Biochemist: The target is a VapC family toxin from a type II toxin-antitoxin system in an unclassified Geothrix, and the binder is a 90-residue minibinder.

The target sequence is MKRFLLDSNVCIACLRRKPWALKALAGVSRASVAVSPLTVGELVIGAHLSEDPNRELSKVEEFLRPIQVLPFGREEAYQWAALDAQLRRLGNRIETEDAMIAATALAHEMILVTGNTKHFNRVKGLKVVDWEHHPPKGGSGS

The starting binder is SPKEIIVEAKEKLDKLKKEIKNGELSPDEVIDKASDIYDLLEELEEKGVKDEEFDEIYSKLESTFAKYFKKYKGKGEDSFIYFVFSRWFR

Backbone model:
Amino acid sequence: MKRFLLDSNVCIACLRRKPWALKALAGVSRASVAVSPLTVGELVIGAHLSEDPNRELSKVEEFLRPIQVLPFGREEAYQWAALDAQLRRLGNRIETEDAMIAATALAHEMILVTGNTKHFNRVKGLKVVDWEHHPPKGGSGS
Amino acid sequence: SPKEIIVEAKEKLDKLKKEIKNGELSPDEVIDKASDIYDLLEELEEKGVKDEEFDEIYSKLESTFAKYFKKYKGKGEDSFIYFVFSRWFR
């Protein structure tokens, strides 16, 4: 059963109605998609920094309404710590926010959807997909 | 120019609505054509044009998209794209 954790760039592409993002959305069910609180925060920060924060916040809130927001609690923290320690031992440390998103995906056995596959491929056991270049099948709805 | 972009966006939206009504387009074709119109609207935004004509085209495009995916999903609202658009009427 495939479940997908979206990074912020994927969400931004959806908000901007990019064709690859819209086609990907057509190929997945709502039950299969989630975001981390880190992604929620990033989208809301972008709205606060925009020229019309109220309008942009409304767009972000409506986009997020059908999407499960996964927790970052004890289970995710243990995954993050193990992941960060492992990367440090290998000299491959990634930024804290990225490590926390990866840890969320690992804790919930989800596929991380991101355009930054080389970056996240350093994370052992993490499944990563780039929907821009490898769209999910069934996206046409035909 | 911004006026020419607005005219083009309106013409494309009217054509898209007609093609949808006539049953002429696949879901991928609807997405591609809608995205073309969104690109024109993004160009207007980059030029600082967010007037009432801009908002009218945007709102009508969102409504058209939501109605299309709601109507063509007879298996209920399982598709994420339907979800994204079905609640964007404000």

What is the site like?

Structural biologist: It is mostly helical. The target's L22, L25, V28, F63 and I67 form a hydrophobic patch, flanked by basic residues such as R17, K18, K23 and R30. Farther along, R55 lies among the acidic E51 and E56. The structures and effects on binding discussed here are all computed, and none is measured.

Biochemist: The first step makes two mutations in the binder, F54Y in helix 3 and S79N in the loop before helix 4. How does it fare?

Structural biologist: It ranks higher and becomes the parent sequence, the best so far, on which the next step builds. S79 only grazed the target, whereas N79 rests against the target's A26 and hydrogen-bonds to its backbone. The longer amide may be what helps, since Y54, like F54, hardly reaches the target's R55.

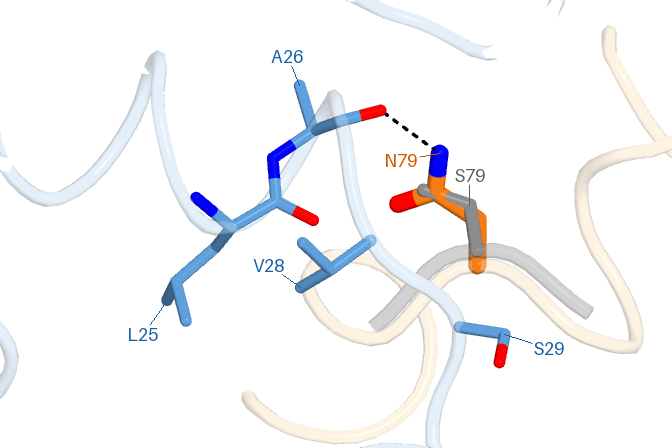
S79N near the target's L25, A26 and V28, with the old side chain gray, the new one orange and target residues blue. Here and below, any dashes link polar atoms that lie close in one sampled model; the text follows the consensus of the predictions, so the two can differ.

Biochemist: What about F65I in helix 3, with F83A/R87W in helix 4?

Structural biologist: That ranks lower, so the parent sequence stays. F65 lay against the target's L22 and F83 against its R30 and P66, while R87 only brushed its E62. Shrinking both aromatics could cost hydrophobic contact, but the variant cannot be placed reliably, so the cause is uncertain.

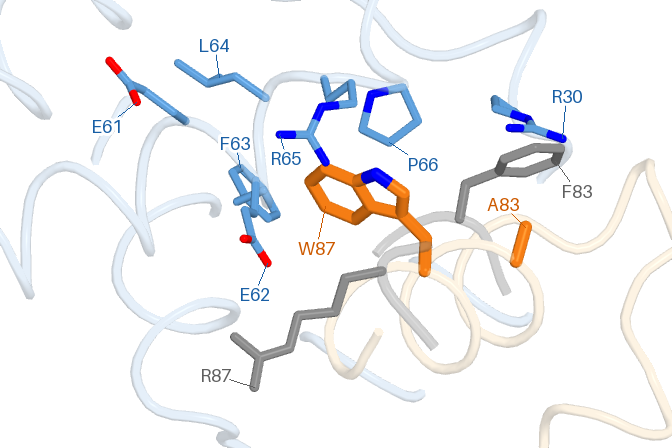
R87W and F83A near the target's R30, E62 and P66.

Biochemist: And D28N/E42N/F80M, in helices 2 and 4?

Structural biologist: These are predicted to strengthen binding and are kept. M80 retains the phenylalanine's contacts in the hydrophobic patch, adding the target's P66 and a backbone hydrogen bond with its L25. A flexible side chain may settle in more easily. N42 trades salt bridges with the target's R16 and K18 for a hydrogen bond to the R16 backbone, and the binder's E46 now pairs with R16. N28 still touches the target's K23. No single mutation can take the credit.

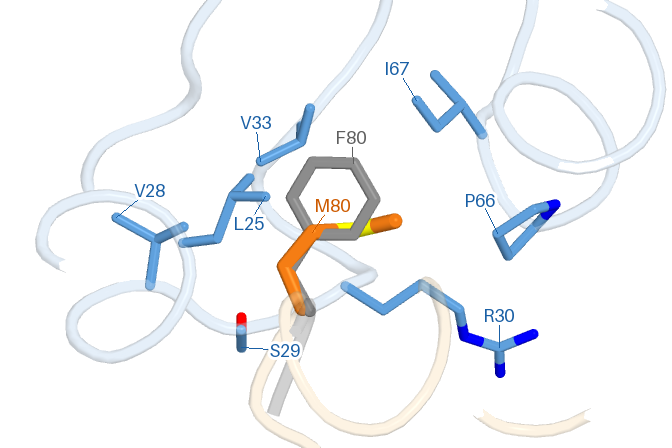
F80M among the target's L25, V28, R30, P66 and I67.

Biochemist: What does D32Q/Y38F do in helix 2?

Structural biologist: It ranks far lower and is dropped. Neutral Q32 cannot keep the aspartate's salt bridge with the target's K23, which seems the likeliest cause. F38 still leans on the target's R17, though its missing hydroxyl could matter too. The binder's N42 and E46 also lose contacts with the target's R16.

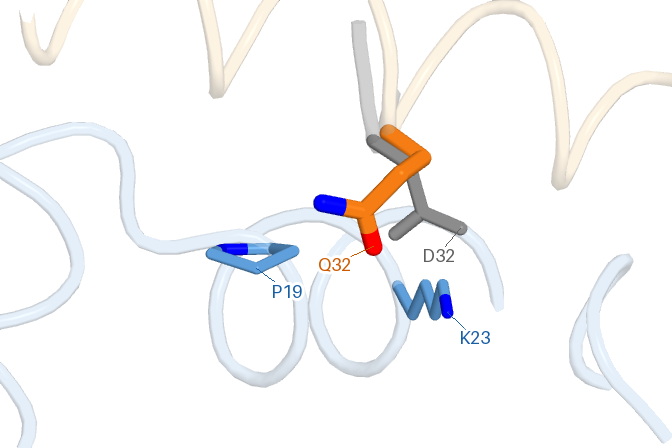
D32Q beside the target's P19 and K23.

Biochemist: Next is K50M/K73F/W88Y, with 73 in helix 3 and the others in loops.

Structural biologist: Binding is predicted to strengthen greatly, making this the parent sequence. K50 formed a salt bridge with the target's E56 but held its positive charge close to R55. M50 lies against the target's D52 and R55, with a backbone hydrogen bond to R55, so relief of repulsion may contribute. The binder's Y54 also gains a hydrogen bond to the target's K59. F73 just reaches the target's A26, and neither residue at 88 makes a lasting contact.

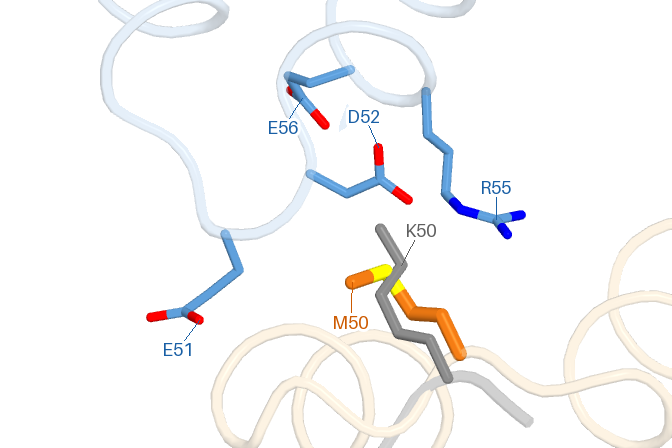
K50M near the target's D52, R55 and E56.

Biochemist: How about N42E in helix 2, with F83Y/R87P in helix 4?

Structural biologist: The variant ranks lower and is set aside. E42 gains a salt bridge with the target's K18 but gives up the hydrogen bond to the R16 backbone. P87 loses the arginine's salt bridge with the target's E62, and proline may also disturb the helix. Y83 makes the same contacts as F83.

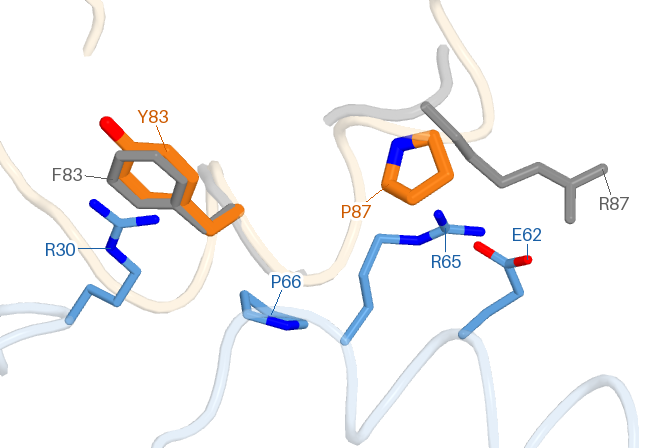
F83Y and R87P near the target's R30, E62 and P66.

Biochemist: Then comes E45M/D78E/F85L, in helix 2, a loop and helix 4.

Structural biologist: It is predicted to weaken binding sharply, so we discard it. E45 formed salt bridges with the target's R16 and K59, D78 had a backbone hydrogen bond with its R30, and F85 sat against its R17. None of the replacements holds a contact, and the binder shifts position. Losing several dispersed anchors at once may explain that.

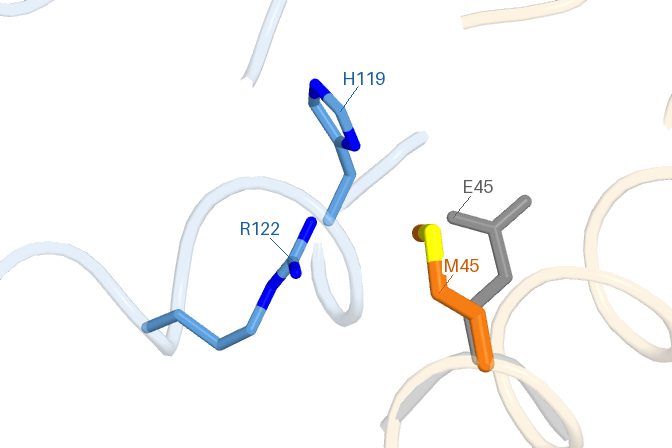
E45M near the target's H119 and R122, with the old binder laid onto the new pose.

Biochemist: What happens with A34G alone, in helix 2?

Structural biologist: It ranks higher and is carried forward. Neither residue makes a stable contact with the target, and glycine usually destabilizes helices, so the contacts leave this gain unexplained.

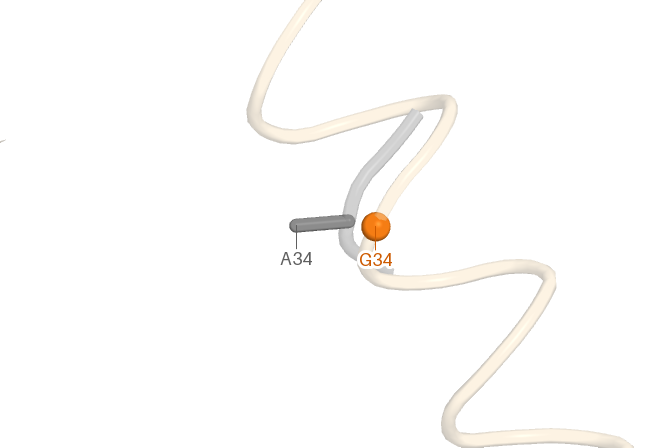
A34G, with no target residue close enough to be drawn.

Biochemist: And E45R in helix 2, with D78E/N79A in the loop before helix 4?

Structural biologist: That ranks far lower and is not kept. No dependable complex emerges, so I can only reason from the parent sequence. R45 would put a positive charge where glutamate paired with the target's R16 and K59, and A79 lacks the amide that reached its A26. D78E has now appeared in two large losses, though never alone.

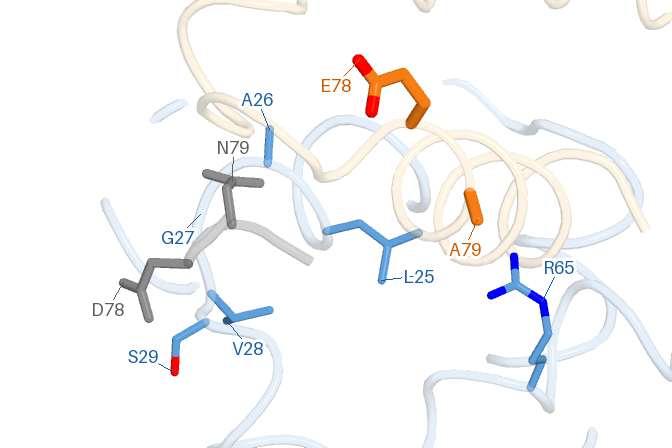
N79A and D78E near the target's A26, V28 and S29, with the variant laid onto the earlier design's pose.

Biochemist: D39E/D55E lengthens acidic side chains in helices 2 and 3. What follows?

Structural biologist: The ranking is essentially unchanged, and the parent sequence stands. E39 loses the salt bridge with the target's K18, while E55 keeps the one with its R55 and adds side-chain contact. The binder's E45 and E46 gain salt bridges, and its Y54 switches from the target's K59 to R55. Gains and losses may simply cancel.

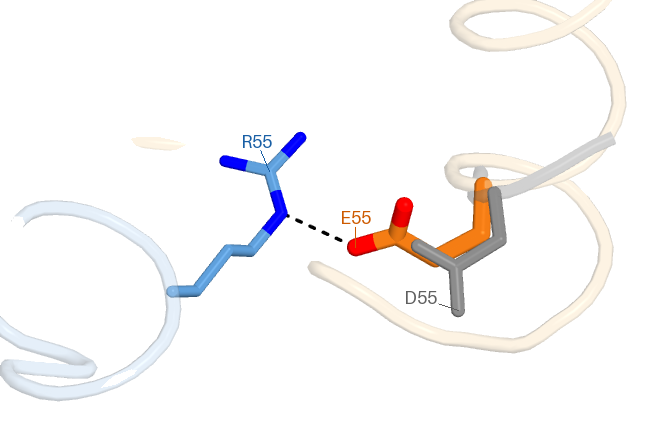
D55E beside the target's R55.

Biochemist: What about M50Y, in the loop between helices 2 and 3, with F83V in helix 4?

Structural biologist: The pair is predicted to strengthen binding and joins the parent sequence. Y50 keeps the methionine's contacts with the target's E51, D52 and R55, and hydrogen-bonds to E56 and, through the backbone, to R55. Tyrosine plausibly suits this mixed-charge surface by offering a broad ring and a polar tip without a charge. V83 still meets the target's R30 and P66, so a ring seems unnecessary there, although the binder's M80 loses touch with the target's V33 and P66.

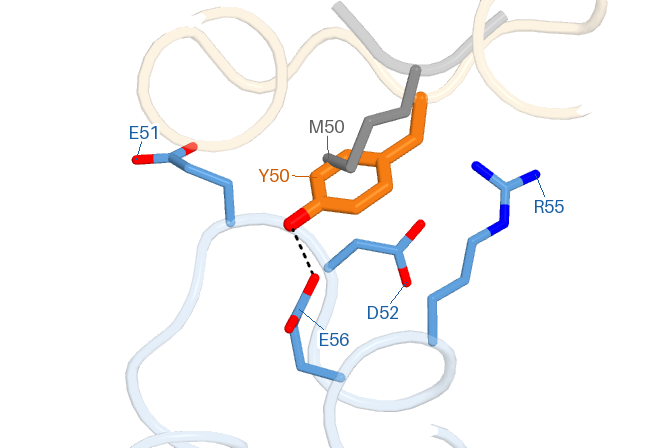
M50Y among the target's E51, D52, R55 and E56.

Biochemist: How does N28S/E45H, in helix 2, compare?

Structural biologist: It ranks lower, so we leave it. S28 gains a hydrogen bond to the target's K23, but H45 loses the salt bridge with its K59, and the binder's Y50 loses its hydrogen bonds. Glutamate at 45 may be worth keeping even though it sits near the target's acidic E56.

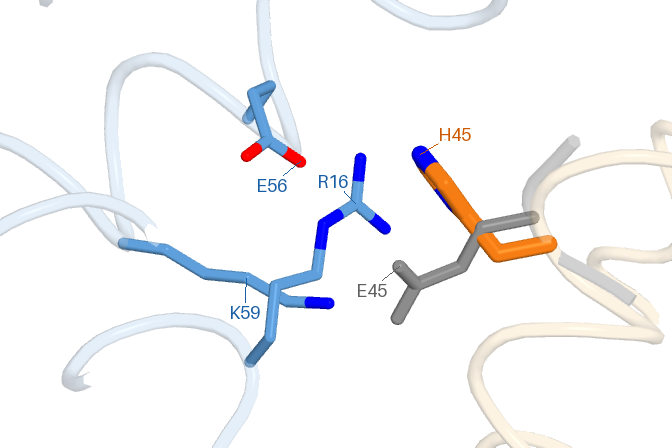
E45H near the target's R16, E56 and K59.

Biochemist: And P27S/N79G/V83E, from helix 2 through to helix 4?

Structural biologist: Predicted binding weakens, and the parent sequence is retained. G79 cannot make the asparagine's hydrogen bond to the target's A26, a plausible cost. E83 touches the target's R30 and P66 as valine did, without forming a salt bridge. A new hydrogen bond from S27 to the backbone of the target's S140 does not rescue the combination.

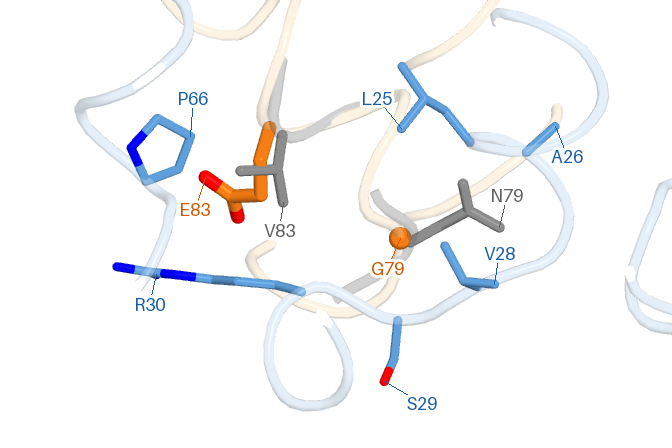
V83E and N79G near the target's A26, R30 and P66.

Biochemist: What does N28L/Y58M do, in helices 2 and 3?

Structural biologist: This step ranks lower and is not adopted. L28 touches the target's K23 just as N28 did, but M58 loses the tyrosine's contact with its K59. The ring may have given that long lysine a surface to lie along. The binder's Y50 also slips away from the target's E51 and E56.

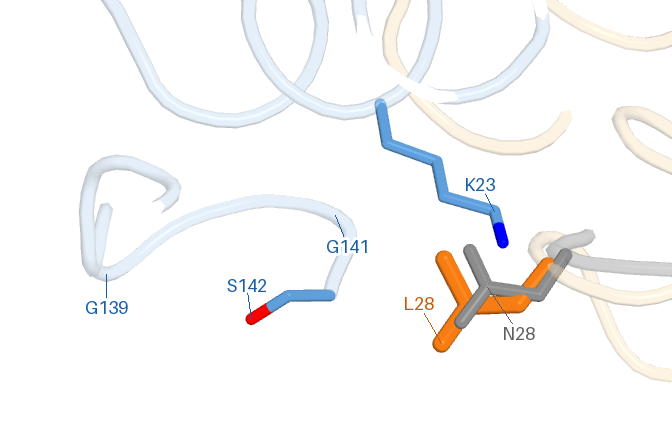
N28L near the target's K23 and G141.

Biochemist: Now N42Y/E45N, both in helix 2?

Structural biologist: They are predicted to weaken binding, so neither stays. Y42 still touches the target's R16 but no longer hydrogen-bonds to its backbone. Neutral N45 gives up the salt bridge with the target's K59, and the binder's Y50 loses its backbone hydrogen bond to R55. Any of these could contribute.

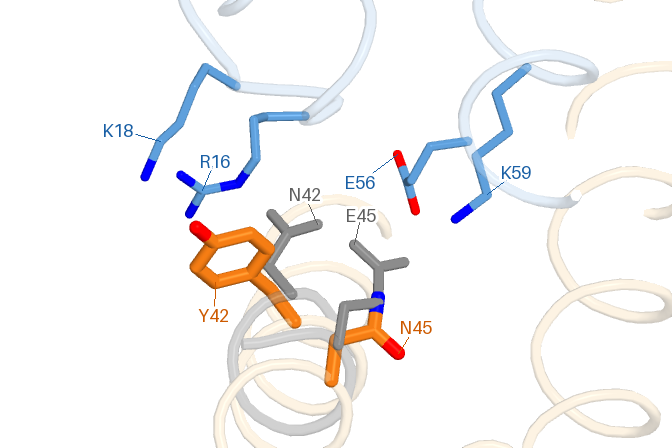
E45N and N42Y near the target's R16, E56 and K59.

Biochemist: And N42K in helix 2, with F65V in helix 3?

Structural biologist: It ranks far lower and is dropped. K42 replaces the hydrogen bond with a positive charge beside the target's R16, and V65 no longer reaches its L22. Repulsion and lost hydrophobic contact are both likely costs.

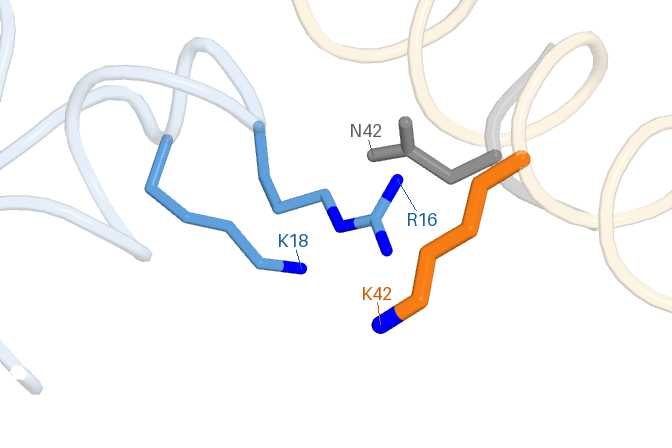
N42K beside the target's R16 and K18.

Biochemist: Which design is best overall?

Structural biologist: The one from the M50Y/F83V step. It ranks far higher than the start, has a confidently predicted interface, and carries D28N/A34G/E42N/K50Y/F54Y/K73F/S79N/F80M/F83V/W88Y.

Its sequence is SPKEIIVEAKEKLDKLKKEIKNGELSPNEVIDKGSDIYDLLNELEEKGVYDEEYDEIYSKLESTFAKYFKKYFGKGEDNMIYVVFSRYFR

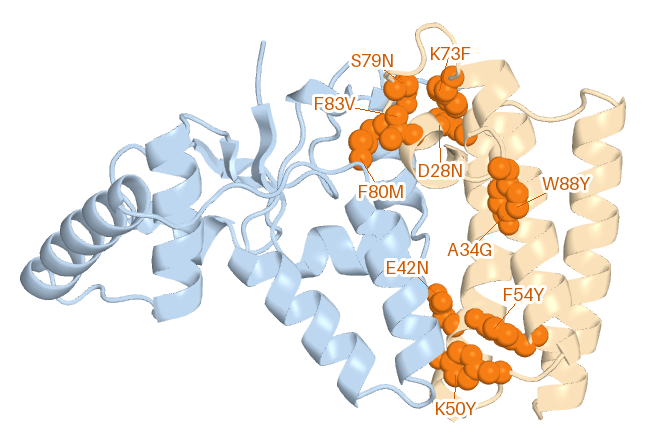
The whole final complex, with the target pale blue, the binder pale orange and side chains that differ from the start as orange spheres.

Biochemist: So what does this target want from a binder?

Structural biologist: The predictions favor nonpolar side chains over the patch around the target's L22, L25 and F63, supplied by the binder's I31, F65, M80, I81, V84 and F85, with valine sufficient at 83. Around that, they favor acidic residues at binder positions 32, 45, 55 and 62, facing the target's K23, K59, R55 and R17. Asparagines at 42 and 79 reach the target's backbone at R16 and A26, and tyrosines at 50, 54 and 58 engage its stretch from E51 to K59.

They argue against positive charge at binder positions 42, 45 and 50, neutralizing D32 or E45, shrinking F65 or N79, and lengthening D78. Each of those was changed alongside other positions, so the overall pattern is firmer than any single assignment.